Researcher: A phenylalanine sits in a loop near a helix of our target, the low molecular weight protein-tyrosine-phosphatase PtpB from Staphylococcaceae.

The target sequence is MRIIFVCTGNTCRSPLAESIAKQYMPDIEIESRGIFAMDGAPVSAHSMDILKSKGYPEPDSAQSLGDGVNEADLILTMTREHQQIIQSMDPDVHNVFTLNEYVGLDGDIADPIGGSKATYEKAFEQIDHAVRLLSKKLENEQ

The starting binder, a nanobody, is QVQLQESGGGLVQPGGSLRLSCAASGTAISSLLLGWYRQAPGKERELVASISTRGRTGYAESVEGRFTISRDNVKNTLYLQMNSLKPEDTAMYYCRDFQSGSWGQGTQVTVSS

In silico complex, binder last:
Amino acid sequence: MRIIFVCTGNTCRSPLAESIAKQYMPDIEIESRGIFAMDGAPVSAHSMDILKSKGYPEPDSAQSLGDGVNEADLILTMTREHQQIIQSMDPDVHNVFTLNEYVGLDGDIADPIGGSKATYEKAFEQIDHAVRLLSKKLENEQ
Amino acid sequence: QVQLQESGGGLVQPGGSLRLSCAASGTAISSLLLGWYRQAPGKERELVASISTRGRTGYAESVEGRFTISRDNVKNTLYLQMNSLKPEDTAMYYCRDFQSGSWGQGTQVTVSS
């Protein structure tokens, strides 16, 4: 099984989701991408610091989603807008959901860019909660 | 900061056509992930069409085959060509820069029978 987490730049939110998911689901192939990523851009310092402080795996630099959407079993976006853009460009793709929707939560995971470390910690907590539910959901579907 | 200004809306009969424009300033349009959204009375804004920095386009199912998104990098302008218009296409139309989250002020499209 291969899961791709998606946000805009692949520097703030989806790297958090990737790293958290690798911790909870080490046997699942986990990646992250950005719809508008600059390949090689570094993960945000606040996101990296949070992951390091909690002992999570460190993500690689940003990568664009490109045509990789067709090679994943599950695509989980941070926002509904991300989902809509992906579906509009690849209308035959049916495995694209927001992370929150997929696990039965409401709303979007807001972009913390430009915010304080506390803003990033809030995004981390939202993602951690959702990924924990994802782990349980996928375990029950085996 | 990118600034977006829509124009080209109006009143049109069913089956007619309109071309919407969105003039961008502050940033080159070729570097943006852009979309057209619409909001009908009492409904949420919905994505209608999008165009990536590399020119890849996407459309909502409801407009596929009738609407065409394009851009002119020289004029720094995004377009939405709308053909075979239906009453359900009546809405306020907005352009959006997905990266910055910026919106235009909107242009009204009314399709009346």

Modeller: The structures and outcomes here are all computed predictions, likely but unverified. Numbering runs sequentially along each chain, without an antibody scheme. The starting nanobody has no reliable pose on the target.

Researcher: The first trial changes its CDR2, with R to M at position 56 and G to T at position 58. Does predicted binding survive intact?

Modeller: No, it weakens. Neither version settles into a clear position, so contacts cannot say why.

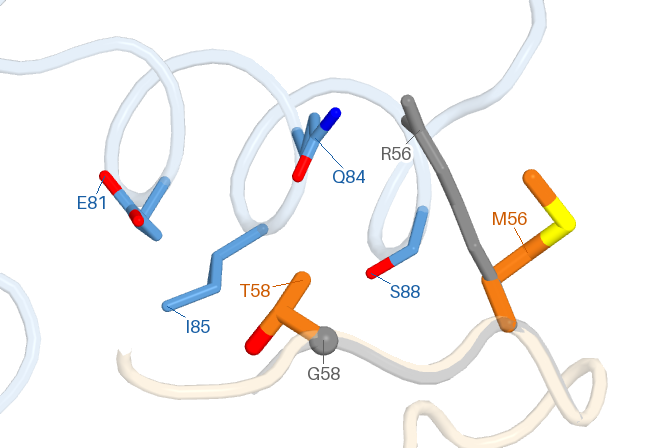
R to M at position 56 and G to T at position 58 near target E81, Q84, I85 and S88, with the old binder laid onto the new pose (old side chains gray, new orange, target blue). In every panel, a dashed line is a polar contact in that particular model; the description keeps to bonds found in a majority of the models.

Researcher: Do S to L at position 50 and G to E at position 58, both in CDR2, bring stronger binding than the start?

Modeller: No, predicted binding weakens. Again there is no dependable pose to interpret, and the start remains the working design.

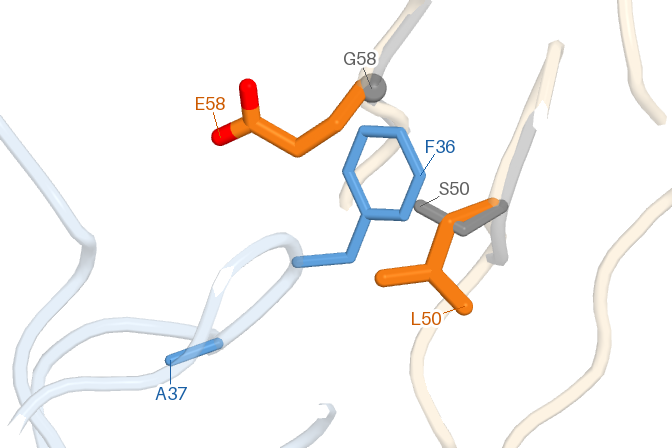
S to L at position 50 and G to E at position 58 near target F36 and A37, with the old binder laid onto the new pose.

Researcher: Does it bind better with L to P at position 33, in CDR1, and R to K at position 56?

Modeller: Yes, far better in the model, and a well-defined pose emerges. Binder P33 rests against target F36, while binder K56 lies along target M89 and forms a salt bridge with target D90. Proline's ring suits an aromatic face, and lysine offers a greasy stem with a charged tip. The credit cannot be divided, and both changes enter the working design.

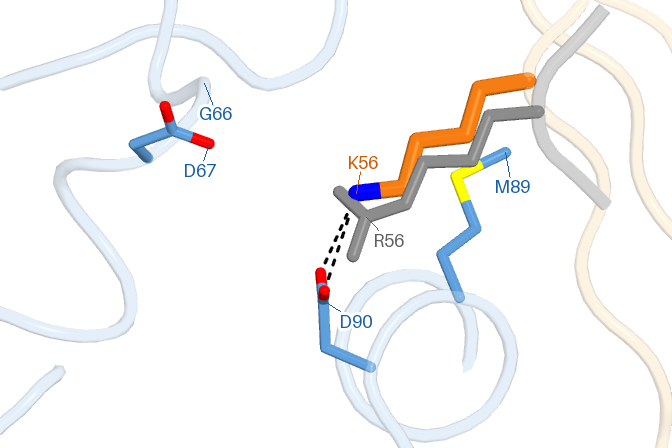
R to K at position 56, with target G66, D67, M89 and D90.

Researcher: Characterise the outcome of K to Y at position 56 with Y to D at position 59, also in CDR2.

Modeller: Predicted binding is greatly impaired, and the pose becomes uncertain. Tyrosine cannot replace the salt bridge to target D90. Binder Y59 had a backbone-to-backbone hydrogen bond with target S88, which aspartate could in principle keep, so its role is less clear.

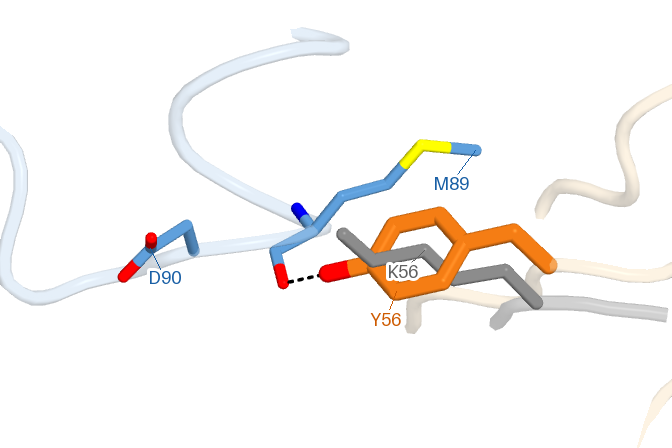
K to Y at position 56, with target M89 and D90.

Researcher: Does binding survive P to N at position 33 and K to S at position 56?

Modeller: No, it is predicted to weaken sharply, leaving no trustworthy pose. Polar asparagine probably suits target F36 less well, and serine lacks the length and charge for target M89 and D90. Either could be responsible.

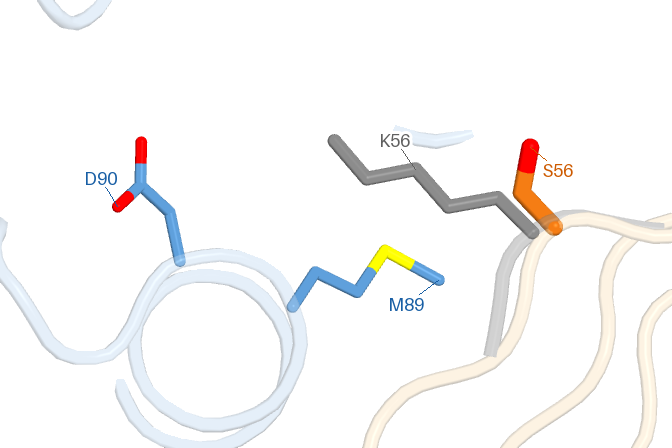
K to S at position 56, with target M89 and D90.

Researcher: Does K to Y at position 56, alone, bring stronger binding than the working design?

Modeller: No, modelled binding weakens greatly. Replacing the lysine is enough to unsettle the pose, which suggests that its pairing with target D90, its fit along target M89, or both, anchor the binder.

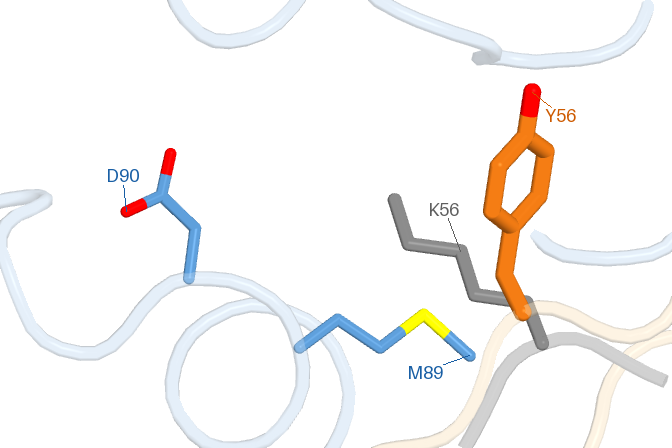
K to Y at position 56, with target M89 and D90.

Researcher: Is binding better with S to D at position 52, in CDR2, and F to P at position 98, in CDR3?

Modeller: No, it is predicted to be worse. Binder position 52 trades target F36 for M89, and proline at 98 keeps target F36 and I85 but loses E81. Binder Y37, L47 and Q99 gain contacts with target E81, Q84 and T8 respectively. These evidently do not compensate, perhaps because a charge now lies against a greasy surface.

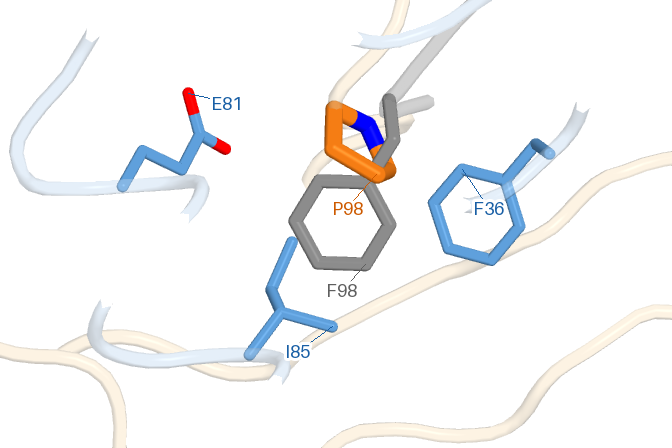
F to P at position 98, with target F36, E81 and I85.

Researcher: How would you characterise P to I at position 33 with Y to I at position 59?

Modeller: Severely impaired binding is predicted, with no settled pose to show the former contacts with target F36 and S88. Isoleucine is hydrophobic too, so proline's shape or rigidity may matter, though losing the tyrosine could also explain it.

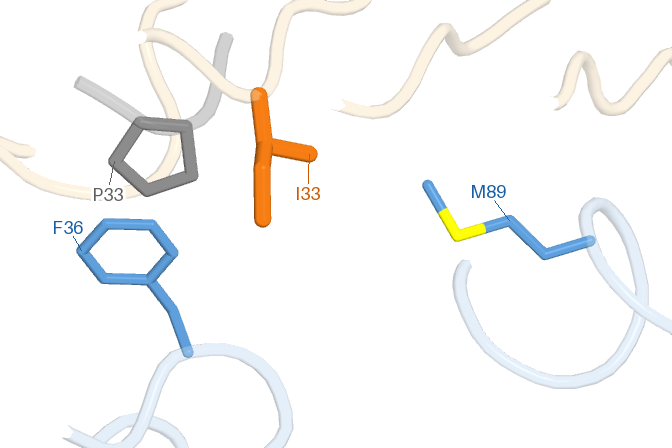
P to I at position 33, with target F36 and M89.

Researcher: Does binding stay intact with P to F at position 33 and R to S at position 54, in CDR2?

Modeller: No, it weakens in the model. Binder F33 reaches beyond target F36 to I35, I85 and M89. Binder Q99 gains contact with target F36 as binder S52 loses it, and position 54 gives up a faint brush with target D39 and S64. The bulkier ring may displace its neighbours, but its effect is not isolated.

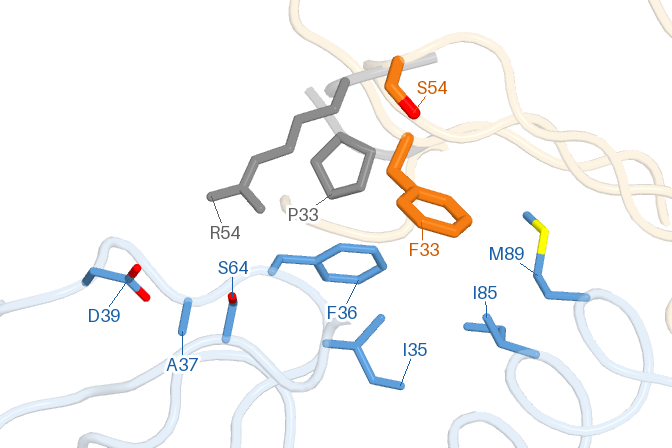
P to F at position 33 and R to S at position 54, with target I35, F36, A37, D39, S64, I85 and M89.

Researcher: Do S to H at position 50 and Y to T at position 59 strengthen binding?

Modeller: No, predicted binding falls steeply and the pose is no longer credible. Both original residues hydrogen-bonded to target S88. Histidine may crowd that spot, or threonine may support the backbone contact less well.

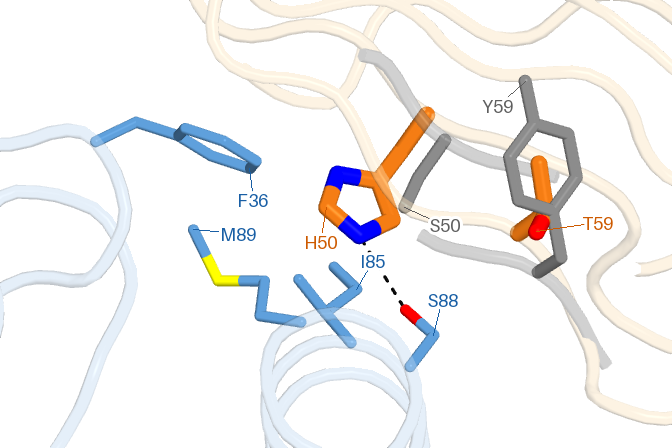
S to H at position 50 and Y to T at position 59, with target F36, I85, S88 and M89.

Researcher: Does the nanobody bind better with F to Y at position 98?

Modeller: Yes, the prediction is better, and the working design takes it. The ring still presses on target F36 and I85, but no longer on E81, and binder S50 loses its hydrogen bond to target S88. Those contacts appear dispensable, and nothing in them explains the gain.

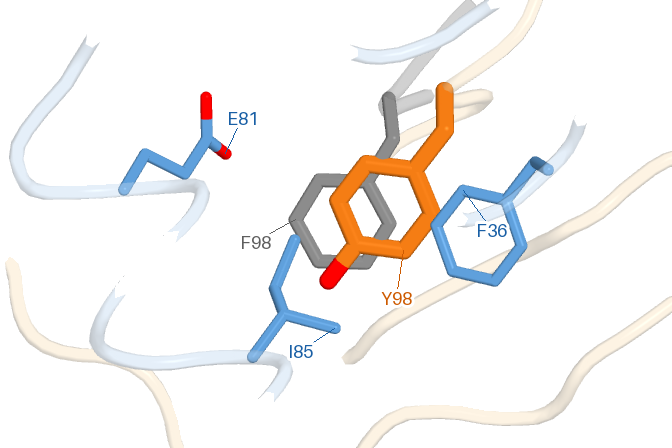
F to Y at position 98, with target F36, E81 and I85.

Researcher: Characterise S to V at position 50 with T to N at position 53, in CDR2.

Modeller: Predicted binding improves. Binder S50 only grazed target I85, S88 and M89, whereas valine nestles against F36, I85 and M89, plausibly filling a hydrophobic hollow. Binder N53 meets target F36, where threonine had no lasting contact. Either may help, and both join the working design.

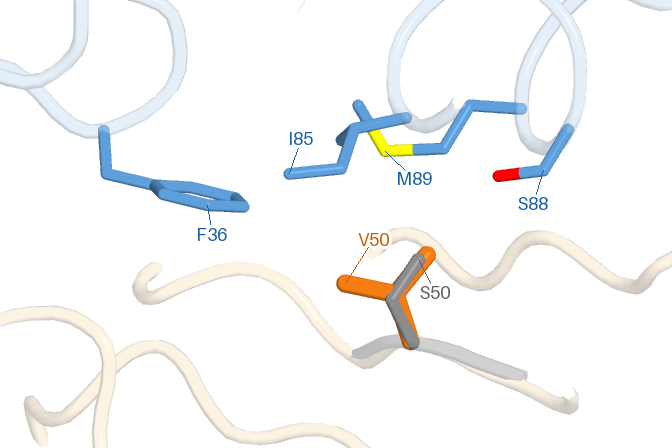
S to V at position 50, with target F36, I85, S88 and M89.

Researcher: Does binding survive N to I at position 53 and K to W at position 56?

Modeller: No, it is expected to weaken greatly. Binder I53 leaves target F36 and merely skims M38. Binder W56 keeps target M89 but loses the salt bridge to D90, suggesting that packing alone is insufficient there, although the two losses are confounded.

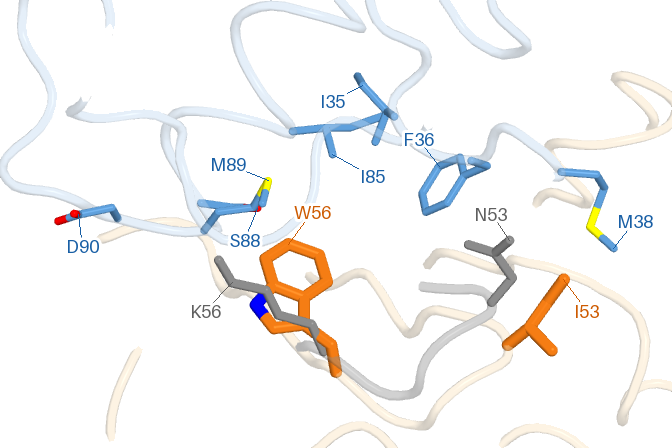
N to I at position 53 and K to W at position 56, with target I35, F36, M38, I85, S88, M89 and D90.

Researcher: Do S to R at position 52 and T to V at position 57, in CDR2, bring stronger binding?

Modeller: No, computed binding weakens. Binder R52 hydrogen-bonds to the backbone of target I35 and touches M89, but abandons F36, as aspartate did. Binder position 57 stays peripheral, still near target M89 but no longer S88. A small residue may fit best at 52.

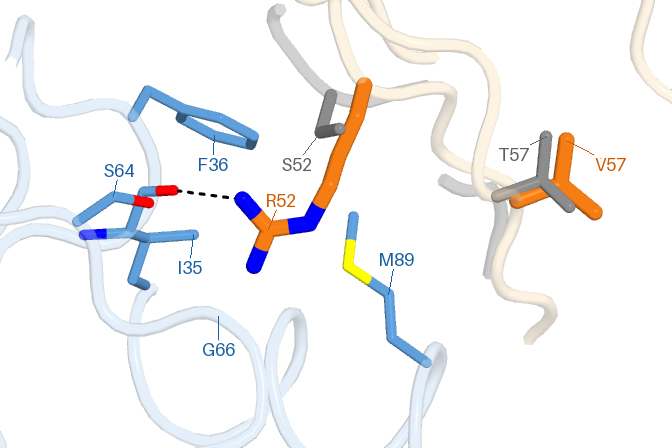
S to R at position 52 and T to V at position 57, with target I35, F36, S64, G66 and M89.

Researcher: Is binding better with N to R at position 53 and R to Y at position 96, in CDR3?

Modeller: No, far worse in the prediction. Binder R53 swaps packing against target F36 for a hydrogen bond to its backbone and contact with M38. Position 96 loses its salt bridge to target E81, and binder L47 comes away from target Q84. The lost charge pair is a plausible cause, but is not tested alone.

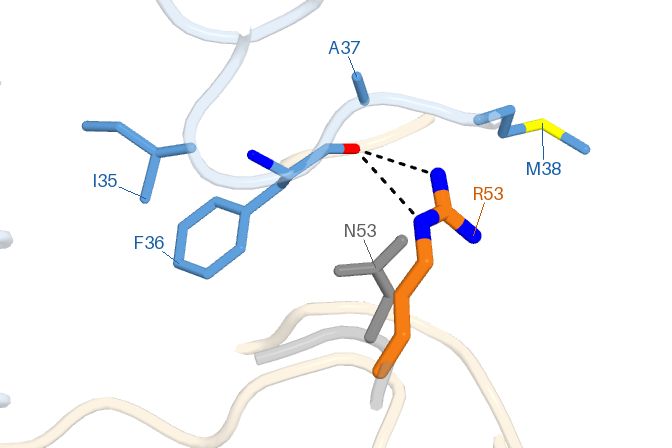
N to R at position 53, with target I35, F36, A37 and M38.

Researcher: Which design is best overall?

Modeller: The one carrying P33, V50, N53, K56 and Y98. It has a well-defined modelled interface and is predicted to bind far better than the start.

Its sequence is QVQLQESGGGLVQPGGSLRLSCAASGTAISSLPLGWYRQAPGKERELVAVISNRGKTGYAESVEGRFTISRDNVKNTLYLQMNSLKPEDTAMYYCRDYQSGSWGQGTQVTVSS

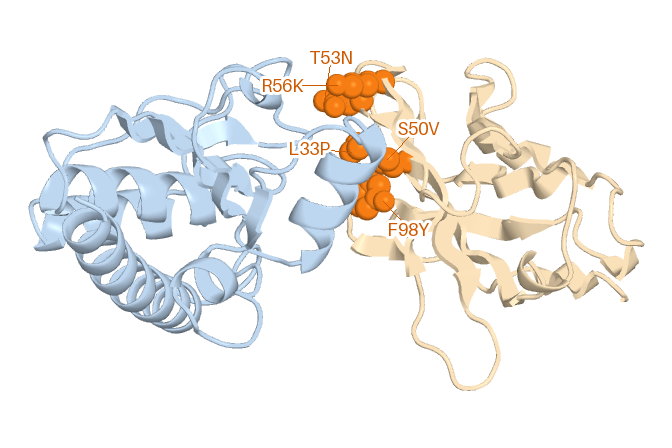
The whole final complex, with the target pale blue, the binder pale orange and side chains that differ from the start as orange spheres.

Researcher: What does this target want from a binder?

Modeller: The predictions favor surrounding target F36 with compact side chains, binder P33, V50, S52 and N53, plus an aromatic ring at 98, preferably tyrosine. Binder V50, Y98 and framework L47 cover target I85, with V50 also reaching M89 and L47 reaching Q84.

Around this greasy patch, they favor positive partners for the target's acids: binder K56 for D90, and binder R96 for E81, which also takes a hydrogen bond from framework Y37. Binder Y59 holds target S88 through its backbone.

They disfavor replacing K56 with an uncharged residue. More tentatively, since the evidence comes from paired changes, avoid replacing P33, Y59 or R96, or putting large or charged side chains at 50, 52 and 53.